# Side-chain swaps in an antibody Fv against UPF0201 protein IPdc08_01048

The target is the archaeal UPF0201 protein IPdc08_01048: MKISLKAVIYPTENSEKVSKAVKNIFPDLKLEVEKRKGYSVIKGKAKEIKALEKLYKMLRKEKILDTARNALMRTKQEDKVFFTINKQAAYVGRLNFSVESTLGAIEVEIEDGNIDVFIDWLAPETFEGKEI

The starting Fv, with its heavy chain (HC) and light chain (LC) each numbered sequentially: VH: DVQLQESGPSLVKPSQTLSLTCSVTGDSNFDSGWSWIRKFPGNRLEYMGYVDDDGDTYYNPSLKSRISITRDTSKNQYYLDLNSVTTEDTATYYCANLQGYYWGQGTLVTVSA VL: DIVLTQSPATLSVTPGNSVSLSCRASQSVSMFLHWYQQKSHESPRLLIKFATTRESGIPSRFSGSGSGTDFTLSINSVETEDFGMYFCQQLFDLPYTFGGGTKLEIK

Modelled complex:
């Protein structure tokens, strides 16, 4: 499994707040900040599924498994999925898969040889609001 | 289908570097990395580490800085180097893909004076 | 490190009987657990992936169950070719540790 994360830090944003937004969802991810001309980029990588444990728990607590599954299925390729998390929601400890923000999103890519098993683990099908 | 074959010396002296090669053949389009695992006398298995398709590595902290895993993408070969070996490093060494679906046949390495 | 404890260490069985092998994790590994068979002088053979999914070509008498911390490999009507070592491995967190094994032997 390979987990890759990217978030842009715009000039009007505080880098510590963007880092906190990422850490609220991915607390075990090591982050590097790359400076660009006029902005910065936070990057993170992990190889182990444990790095997604917080996300797994939050999806269930906030009861948004169907929303998350739809986001993953829309982007599914042979061995990859891609999704985005709203930075402002993440900063306050909430999950939102909307990308409608002038400040961009937390971009996440997951690559695995068993991507369907991963999707079913993270965001299983539900029936009447319960996992099946 | 993927096939793996370990190669290298079967006997290494204490304090030397153990060097093994894993040769990979077949279709590996969905493999994301290659691992080294060893089995000690008494049937204990130890996960040693991996190298992935980006060249990133993981090493088990139990091996400290003695281990190095590298790759040659042009030859489809993966290498294990274990420095400063002792008789406690006597084991059968396996290479495997990261997911554990494909394993080599293993090679017994004896560390003896 | 996540410790996997397999029990029993040795299991003696008459062919035709059914057995269950246990693997317990020191913390949750969700469903990220594989089962392997290893016969003398052979490499490990993947039997069950992700706790419950039988690998292609594995006889239906093998089945896996469990999630989280407690996992079971079941062999219905053991055959003589089933004798050997059985290992579990977790793939939840690095290092991807193995259990100590269960030896399945003829009674």
């Amino acid at each position: 499994m390979k987990i890759s994360l990217k978030a842009v830090i715009y000039p009007t944003e505080n880098s510590e707040k963007v880092s906190k937004a990422v850490k609220n969802i991915f607390p075990d991810l090591k982050l590097e900040v790359e400076k660009r001309k006029g902005y910065s980029v936070i990057k993170g990588k992990a190889k182990e599924i444990k790095a997604l444990e917080k996300l797994y728990k939050m999806l269930r607590k906030e009861k948004i498994l169907d929303t998350a599954r739809n986001a993953l299925m829309r982007t599914k390729q042979e061995d990859k999925v891609f999704f985005t998390i709203n930075k402002q929601a993440a900063y306050v400890g909430r999950l939102n898969f909307s990308v409608e923000s002038t400040l961009g999103a937390i971009e996440v890519e997951i690559e695995d040889g068993n991507i369907d098993v991963f999707i079913d683990w993270l965001a299983p099908e539900t029936f009447e609001g319960k996992e099946i | 289908d993927v096939q793996l074959q370990e190669s290298g010396p079967s006997l290494v002296k204490p304090s030397q570097t153990l060097s093994l090669t894993c040769s990979v053949t077949g279709d590996s389009n969905f493999d994301s990395g290659w691992s080294w695992i060893r089995k000690f006398p008494g049937n204990r298995l130890e996960y040693m580490g991996y190298v992935d398709d980006d060249g990133d590595t993981y090493y088990n902290p139990s091996l400290k800085s003695r281990i190095s895993i590298t790759r040659d993408t042009s030859k489809n070969q993966y290498y294990l180097d274990l420095n400063s070996v002792t008789t406690e490093d006597t084991a059968t060494y396996y290479c495997a893909n990261l997911q554990g679906y494909y394993w080599g046949q293993g090679t017994l390495v004896t560390v003896s004076a | 490190d996540i410790v996997l404890t397999q029990s029993p260490a040795t299991l003696s069985v008459t062919p035709g009987n059914s057995v269950s092998l246990s693997c317990r994790a020191s913390q949750s590994v969700s469903m990220f657990l594989h089962w392997y068979q290893q016969k003398s002088h052979e490499s490990p053979r993947l039997l069950i992936k992700f706790a419950t999914t039988r690998e292609s070509g594995i006889p239906s008498r093998f089945s896996g169950s469990g999630s989280g911390t407690d996992f079971t490999l079941s062999i219905n009507s053991v055959e003589t070719e089933d004798f050997g070592m059985y290992f579990c491995q977790q793939l939840f967190d690095l290092p991807y540790t193995f259990g100590g094994g269960t030896k399945l032997e003829i009674k």

Every structure and outcome here comes from computation rather than measurement.

## Design 1: LC F92V

As modelled, LC F92V is a large loss for binding. In the starting Fv, LC Phe92 of CDR-L3 rests against target Ile49, Lys50 and Glu53, and its backbone hydrogen-bonds to the backbones of Ile49 and Lys50. With valine, no reliable docked arrangement emerges. A short, β-branched side chain probably cannot cover this stretch of helix as the ring does. The starting Fv remains the incumbent, the best design so far.

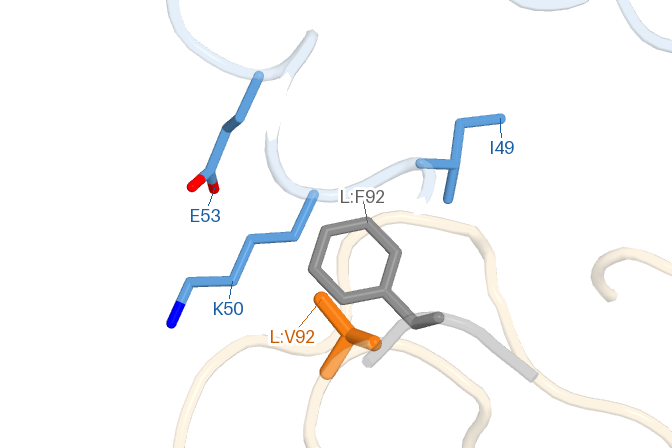
LC F92V beside target Ile49, Lys50 and Glu53, with the old side chain gray, the new one orange and the target residues blue. Here and below, any dashes link polar atoms that lie close in one sampled model; the description keeps to bonds found in a majority of the models.

## Design 2: LC F92Y

Carrying LC F92Y, the Fv is predicted to bind far more weakly than the incumbent. Tyrosine keeps the ring that meets target Ile49, Lys50 and Glu53 and adds only a hydroxyl, yet the Fv can no longer be placed with confidence. Aromatic character alone seems insufficient, and the site may lack room or a partner for a polar tip. Phenylalanine stays.

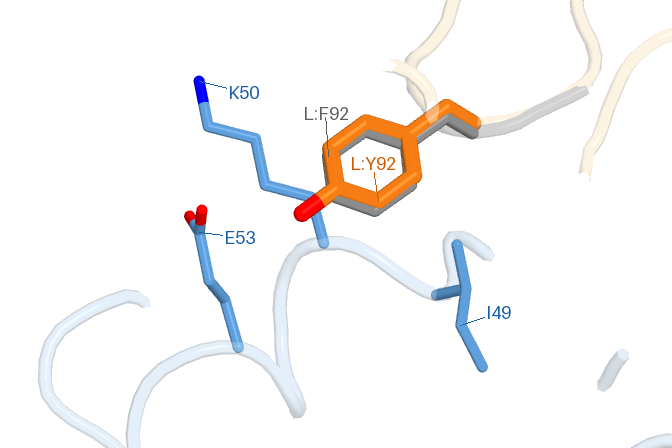
LC F92Y laid onto the earlier design's pose, with target Ile49, Lys50 and Glu53.

## Design 3: LC M31I

Provided LC M31I is present, the binder's hold on the target is expected to tighten. LC Met31, in CDR-L1, lies against target Val117 and Trp121, both helical residues, whereas isoleucine keeps only the contact with Trp121. The contacts alone do not explain the gain, though a less flexible hydrophobic side chain may give up less freedom on settling against the indole ring. This design becomes the incumbent.

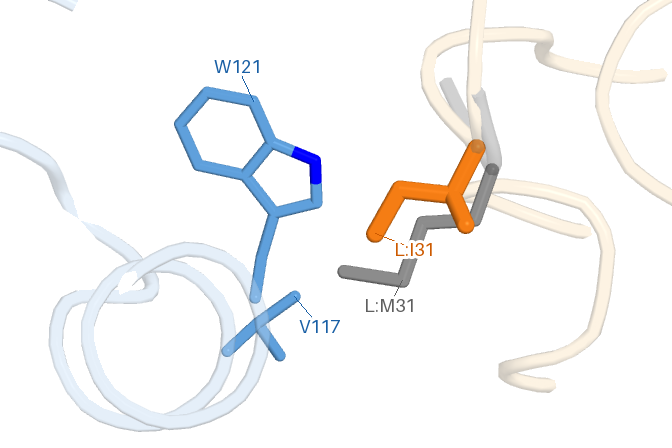
LC M31I with target Val117 and Trp121.

## Design 4: HC L98Q

With HC L98Q introduced, the computed affinity for the target rises. HC Leu98, in CDR-H3, leans on target Lys47, while glutamine finds no lasting partner on the target. Target Lys47 also loses a backbone hydrogen bond from HC Ser32 and its packing with HC Asp52, and the salt bridge between HC Asp54 and target Lys45 disappears.

These losses offer no obvious reason for an improvement. Perhaps a polar amide suits this charged neighbourhood better than leucine does. The swap joins LC M31I in the incumbent.

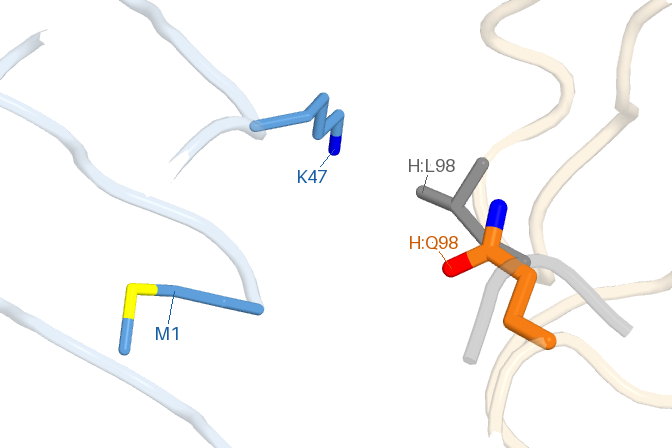
HC L98Q with target Met1 and Lys47.

## Design 5: HC D52A

According to the prediction, HC D52A makes the binder about as good at holding the target as before. HC Asp52, in CDR-H2, forms a salt bridge with target Lys47, a loop residue that alanine only grazes. Nearby HC Asp54 picks up a salt bridge to the same lysine, which plausibly makes up for the missing charge. The swap is not kept.

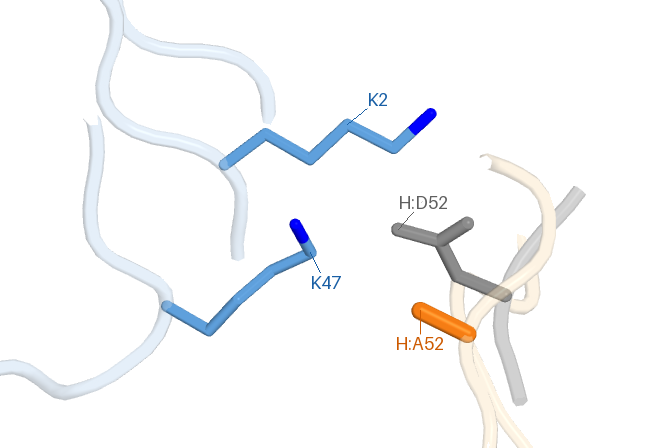
HC D52A with target Lys2 and Lys47.

## Design 6: LC S30K

In the model, LC S30K is a heavy loss for binding. LC Ser30, in CDR-L1, hydrogen-bonds to target Trp121, and with lysine in its place the geometry of the complex becomes uncertain. A long, flexible, positively charged side chain may be a poor neighbour for that indole, although there are no dependable new contacts to confirm it. The incumbent stands.

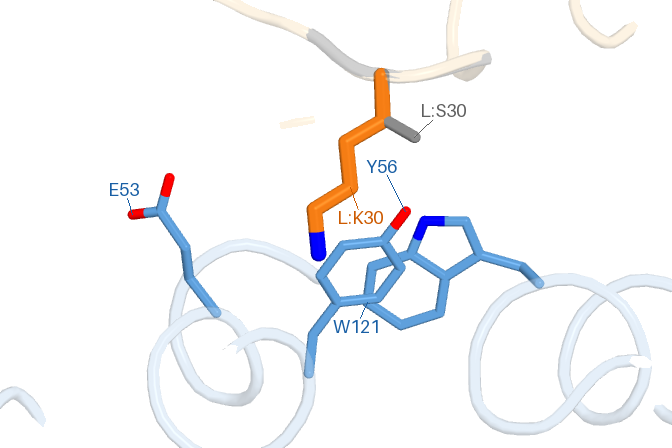
LC S30K laid onto the earlier design's pose, with target Glu53, Tyr56 and Trp121.

## Design 7: LC D93L

Carrying LC D93L, the Fv is predicted to bind much as the incumbent does. LC Asp93, in CDR-L3, touches target Lys50 and forms a salt bridge with it, but also sits near the like charge of target Glu48. Leucine still touches the lysine, and removing attraction and repulsion together may roughly balance out.

Elsewhere, target Lys47 loses its contact with HC Tyr50 and its salt bridge with HC Asp52, LC Leu94 leaves target Glu48, and HC Asp53 comes near the like charge of target Glu111. The incumbent keeps its aspartate.

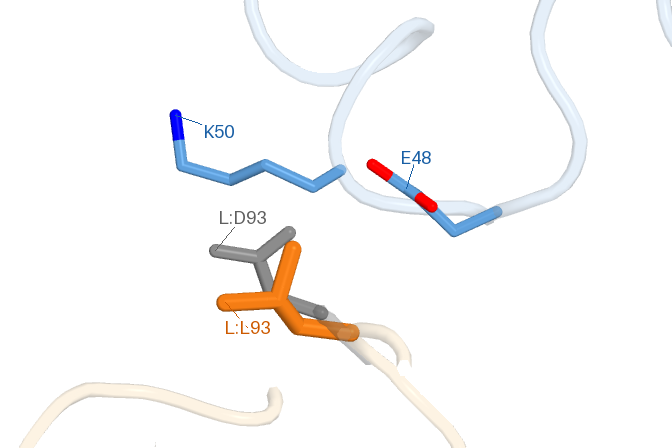
LC D93L with target Glu48 and Lys50.

## Design 8: LC F92E

Once LC F92E is present, the binder's hold is expected to loosen sharply. The phenyl ring that covers target Ile49, Lys50 and Glu53 gives way to a carboxylate, and no convincing complex results. Glutamate could in principle pair with the lysine, but it would also put a charge beside the isoleucine and another glutamate. The site appears to need the ring's nonpolar surface, and the swap is dropped.

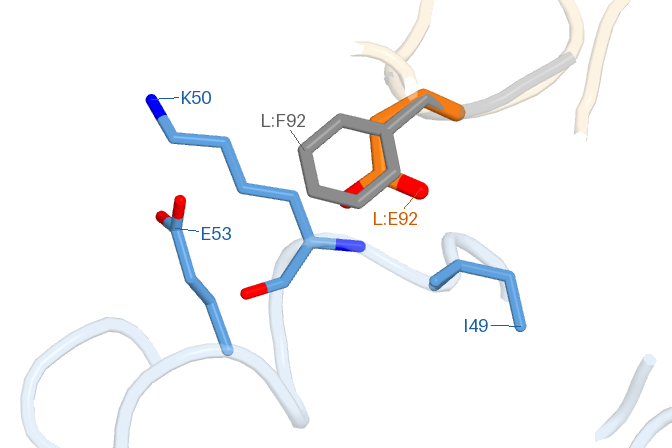
LC F92E laid onto the earlier design's pose, with target Ile49, Lys50 and Glu53.

## Design 9: HC D52N

With HC D52N introduced, the predicted affinity falls steeply. Asparagine resembles aspartate in shape but cannot form its salt bridge to target Lys47, and the model settles on no trustworthy binding mode. Lost charge cannot be the whole reason, since alanine is tolerated here. The amide might disturb the loop or obstruct the compensation by HC Asp54, but the contacts leave this unresolved. HC Asp52 stays.

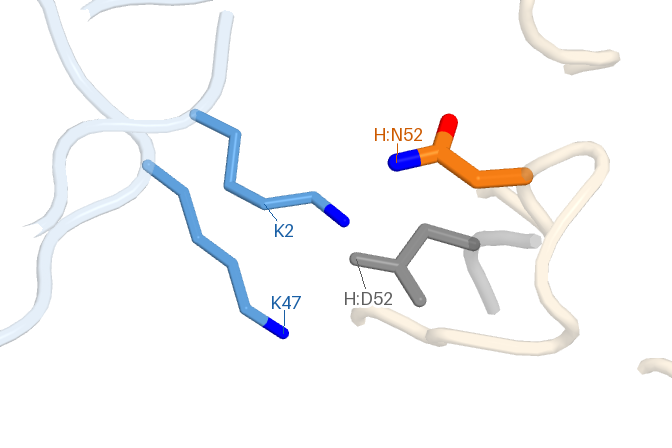
HC D52N with target Lys2 and Lys47.

## Design 10: LC F32I

According to the prediction, LC F32I makes the binder far worse at holding the target. LC Phe32, in CDR-L1, spans target Ile49 and Trp121, linking two helical segments that lie far apart in sequence. The isoleucine variant has no well-defined position on the target. Because isoleucine is also hydrophobic, the reach and flat face of the ring are probably what matter. The incumbent is unchanged.

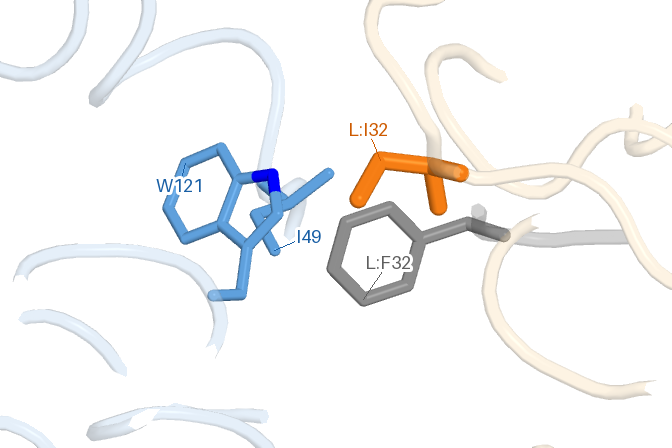
LC F32I with target Ile49 and Trp121.

## Design 11: HC D53F

As computed, HC D53F is a large loss for binding. HC Asp53, in CDR-H2, forms a salt bridge with target Lys2 on a strand, whereas phenylalanine merely brushes target Glu111. The swap gives up a charge pair and brings a bulky nonpolar ring to a charged surface, where it seems to find little to bury itself against. It is not carried forward.

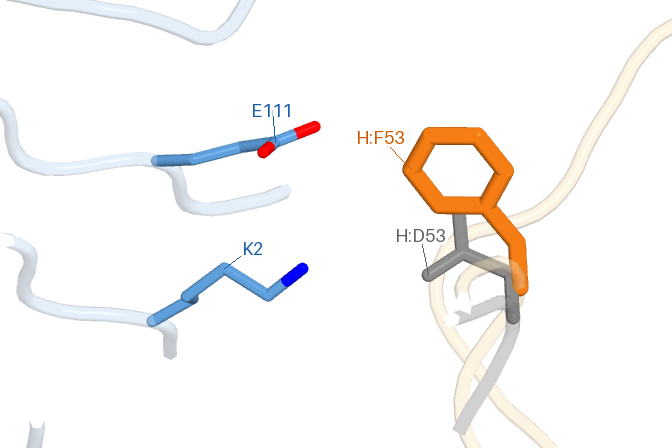
HC D53F with target Lys2 and Glu111.

## Design 12: LC F92V

Carrying LC F92V, now alongside LC M31I and HC L98Q, the Fv is predicted to be a far weaker binder than the incumbent. As in the starting Fv, taking the ring away from target Ile49, Lys50 and Glu53 leaves the docking unresolved. The two adopted swaps apparently do not relieve the dependence on LC Phe92, which is retained.

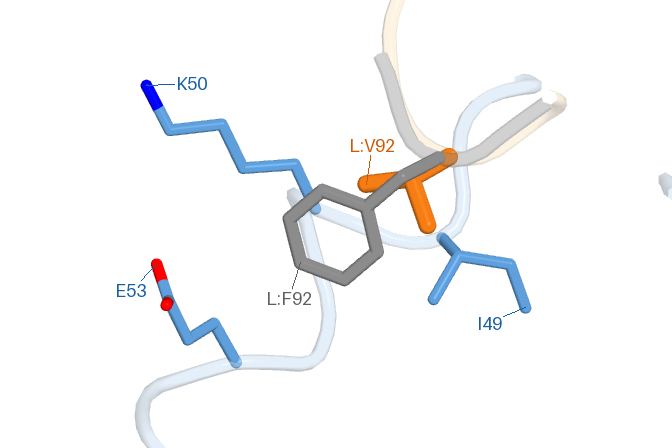
LC F92V laid onto the earlier design's pose, with target Ile49, Lys50 and Glu53.

## Design 13: LC F92L

When LC F92L is present, the binder's modelled hold loosens greatly. Leucine is nonpolar, longer than valine and free of β-branching, yet it too yields no credible complex in place of the contacts with target Ile49, Lys50 and Glu53. Taken with valine, tyrosine and glutamate, this suggests a need for a flat aromatic side chain without a polar tip. The incumbent stands.

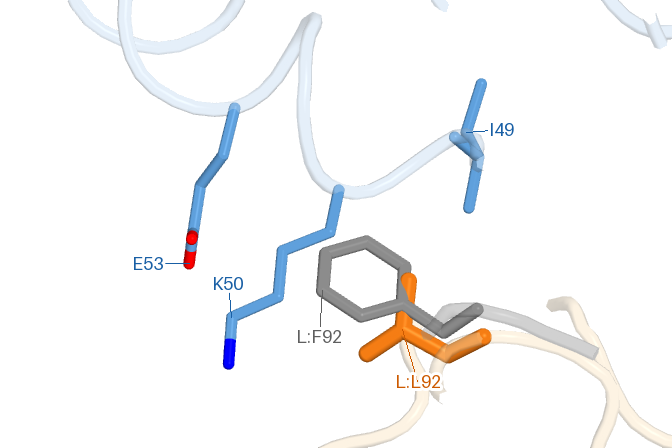
LC F92L with target Ile49, Lys50 and Glu53.

## Design 14: LC S30Y

With LC S30Y introduced, the computed affinity rises sharply. Where LC Ser30 offers a hydrogen bond to target Trp121, tyrosine nestles against target Glu53, Tyr56 and Trp121 and hydrogen-bonds to Glu53. The gain probably comes from filling an aromatic patch while still making a polar link. Lysine at this position has length but no ring, which may explain the contrast.

On the other chain, HC Asp52 regains its packing against target Lys47, while HC Asp53 loses its salt bridge to target Lys2. That bridge thus seems dispensable here, hinting that HC D53F suffers partly from the added ring itself. This design becomes the incumbent.

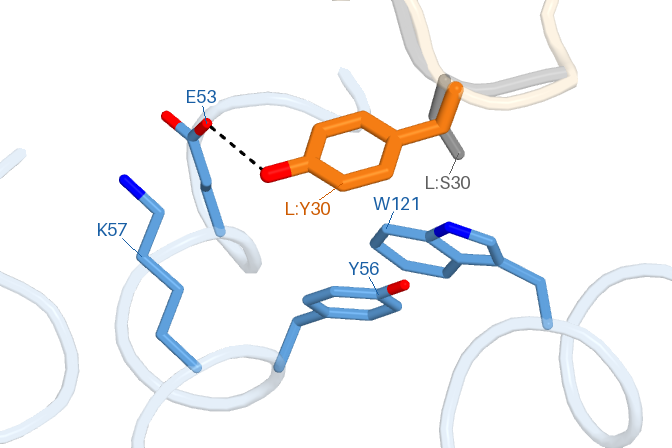
LC S30Y with target Glu53, Tyr56, Lys57 and Trp121.

## Design 15: HC F30N

According to the prediction, HC F30N leaves the binder essentially no better or worse at holding the target. HC Phe30, in CDR-H1, only skims target Gly113 in a loop, and asparagine makes no persistent contact. A ring so lightly engaged presumably contributes little, so removing it costs little. The swap is not adopted.

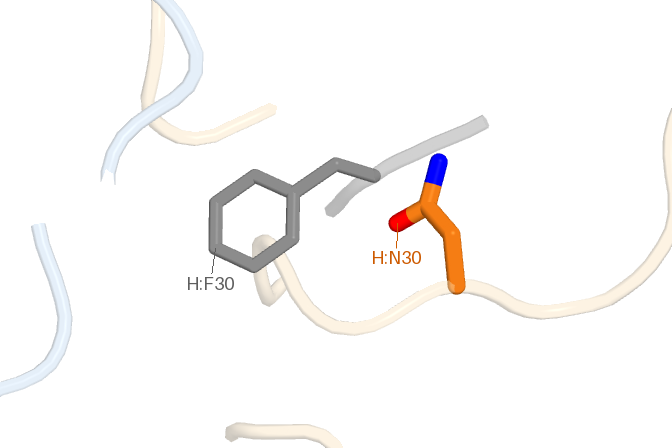
HC F30N, with the old binder laid onto the new pose and no target residue close enough to be drawn.

## Design 16: HC F30Y

As modelled, HC F30Y is a non-event for binding. The glancing contact of HC Phe30 with target Gly113 goes, and tyrosine establishes no steady replacement. With a small amide and a large phenol faring alike, this position appears to lie outside the working interface. The incumbent keeps phenylalanine.

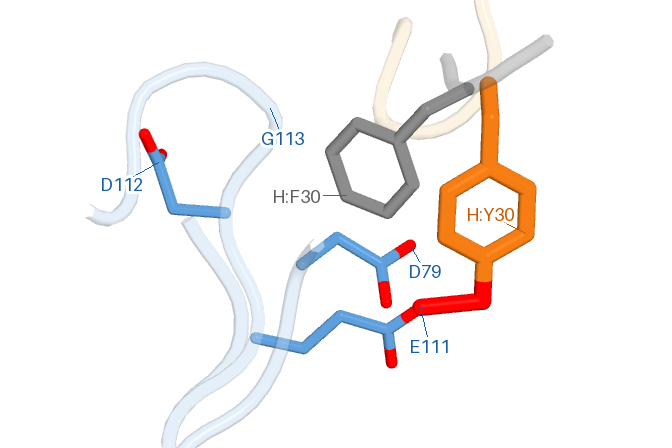
HC F30Y with target Asp79, Glu111, Asp112 and Gly113.

## Design 17: LC D93W

With LC D93W present, the binder's hold is expected to stay about the same. In this incumbent, LC Asp93 touches target Lys50 without a salt bridge and remains near the like charge of target Glu48. Tryptophan preserves the lysine contact, LC Leu94 gains a backbone hydrogen bond to target Glu48, and HC Asp52 loses its packing on target Lys47. Like leucine, the indole seems to fit without adding any net benefit, and it is not kept.

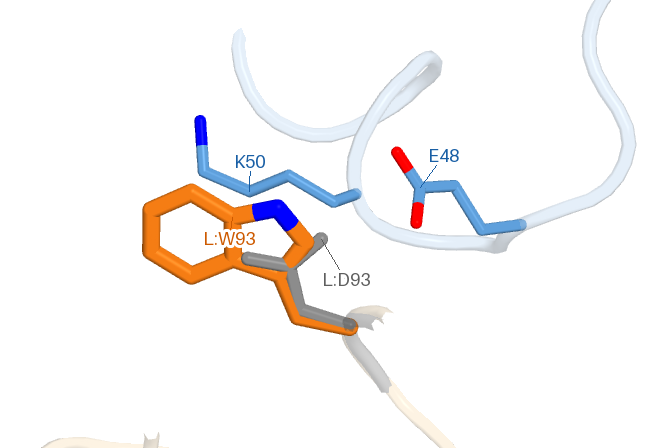
LC D93W with target Glu48 and Lys50.

## The final design: LC S30Y, LC M31I and HC L98Q

Design 14 is the best overall. It is predicted to bind far better than the starting Fv, and its interface is modelled with confidence.

Its sequence: VH: DVQLQESGPSLVKPSQTLSLTCSVTGDSNFDSGWSWIRKFPGNRLEYMGYVDDDGDTYYNPSLKSRISITRDTSKNQYYLDLNSVTTEDTATYYCANQQGYYWGQGTLVTVSA VL: DIVLTQSPATLSVTPGNSVSLSCRASQSVYIFLHWYQQKSHESPRLLIKFATTRESGIPSRFSGSGSGTDFTLSINSVETEDFGMYFCQQLFDLPYTFGGGTKLEIK

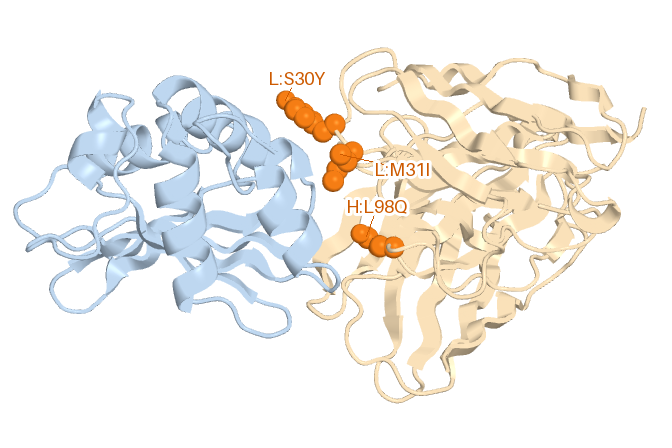
The whole final complex, with the target pale blue, the binder pale orange and the side chains that differ from the start as orange spheres.

## What this target wants from a binder

The predictions favor aromatic side chains against the target's helices. LC Phe92 covers target Ile49, Lys50 and Glu53 while making backbone hydrogen bonds, and LC Phe32 spans target Ile49 and Trp121. Tyrosine is preferred at LC position 30, where it meets target Tyr56 and Trp121 and hydrogen-bonds to Glu53, and isoleucine is preferred over methionine at LC position 31. LC Phe50 extends the patch to target Asn114 and Val117, though no swap tests it.

Opposite target Lys2, Lys45 and Lys47, the favored design presents an acidic CDR-H2, pairing them with HC Asp54, Asp56 and Asp52, respectively. Individual salt bridges seem able to shift between neighbours. Glutamine is favored over leucine at HC position 98, despite making no steady contact. HC position 30 and LC position 93 accept the alternatives tried without predicted benefit.

The predictions argue against replacing LC Phe92, even with tyrosine or leucine, and against isoleucine at LC position 32, lysine at LC position 30, phenylalanine at HC position 53 and asparagine at HC position 52. At this interface, close chemical resemblance is no assurance that a swap will preserve predicted binding.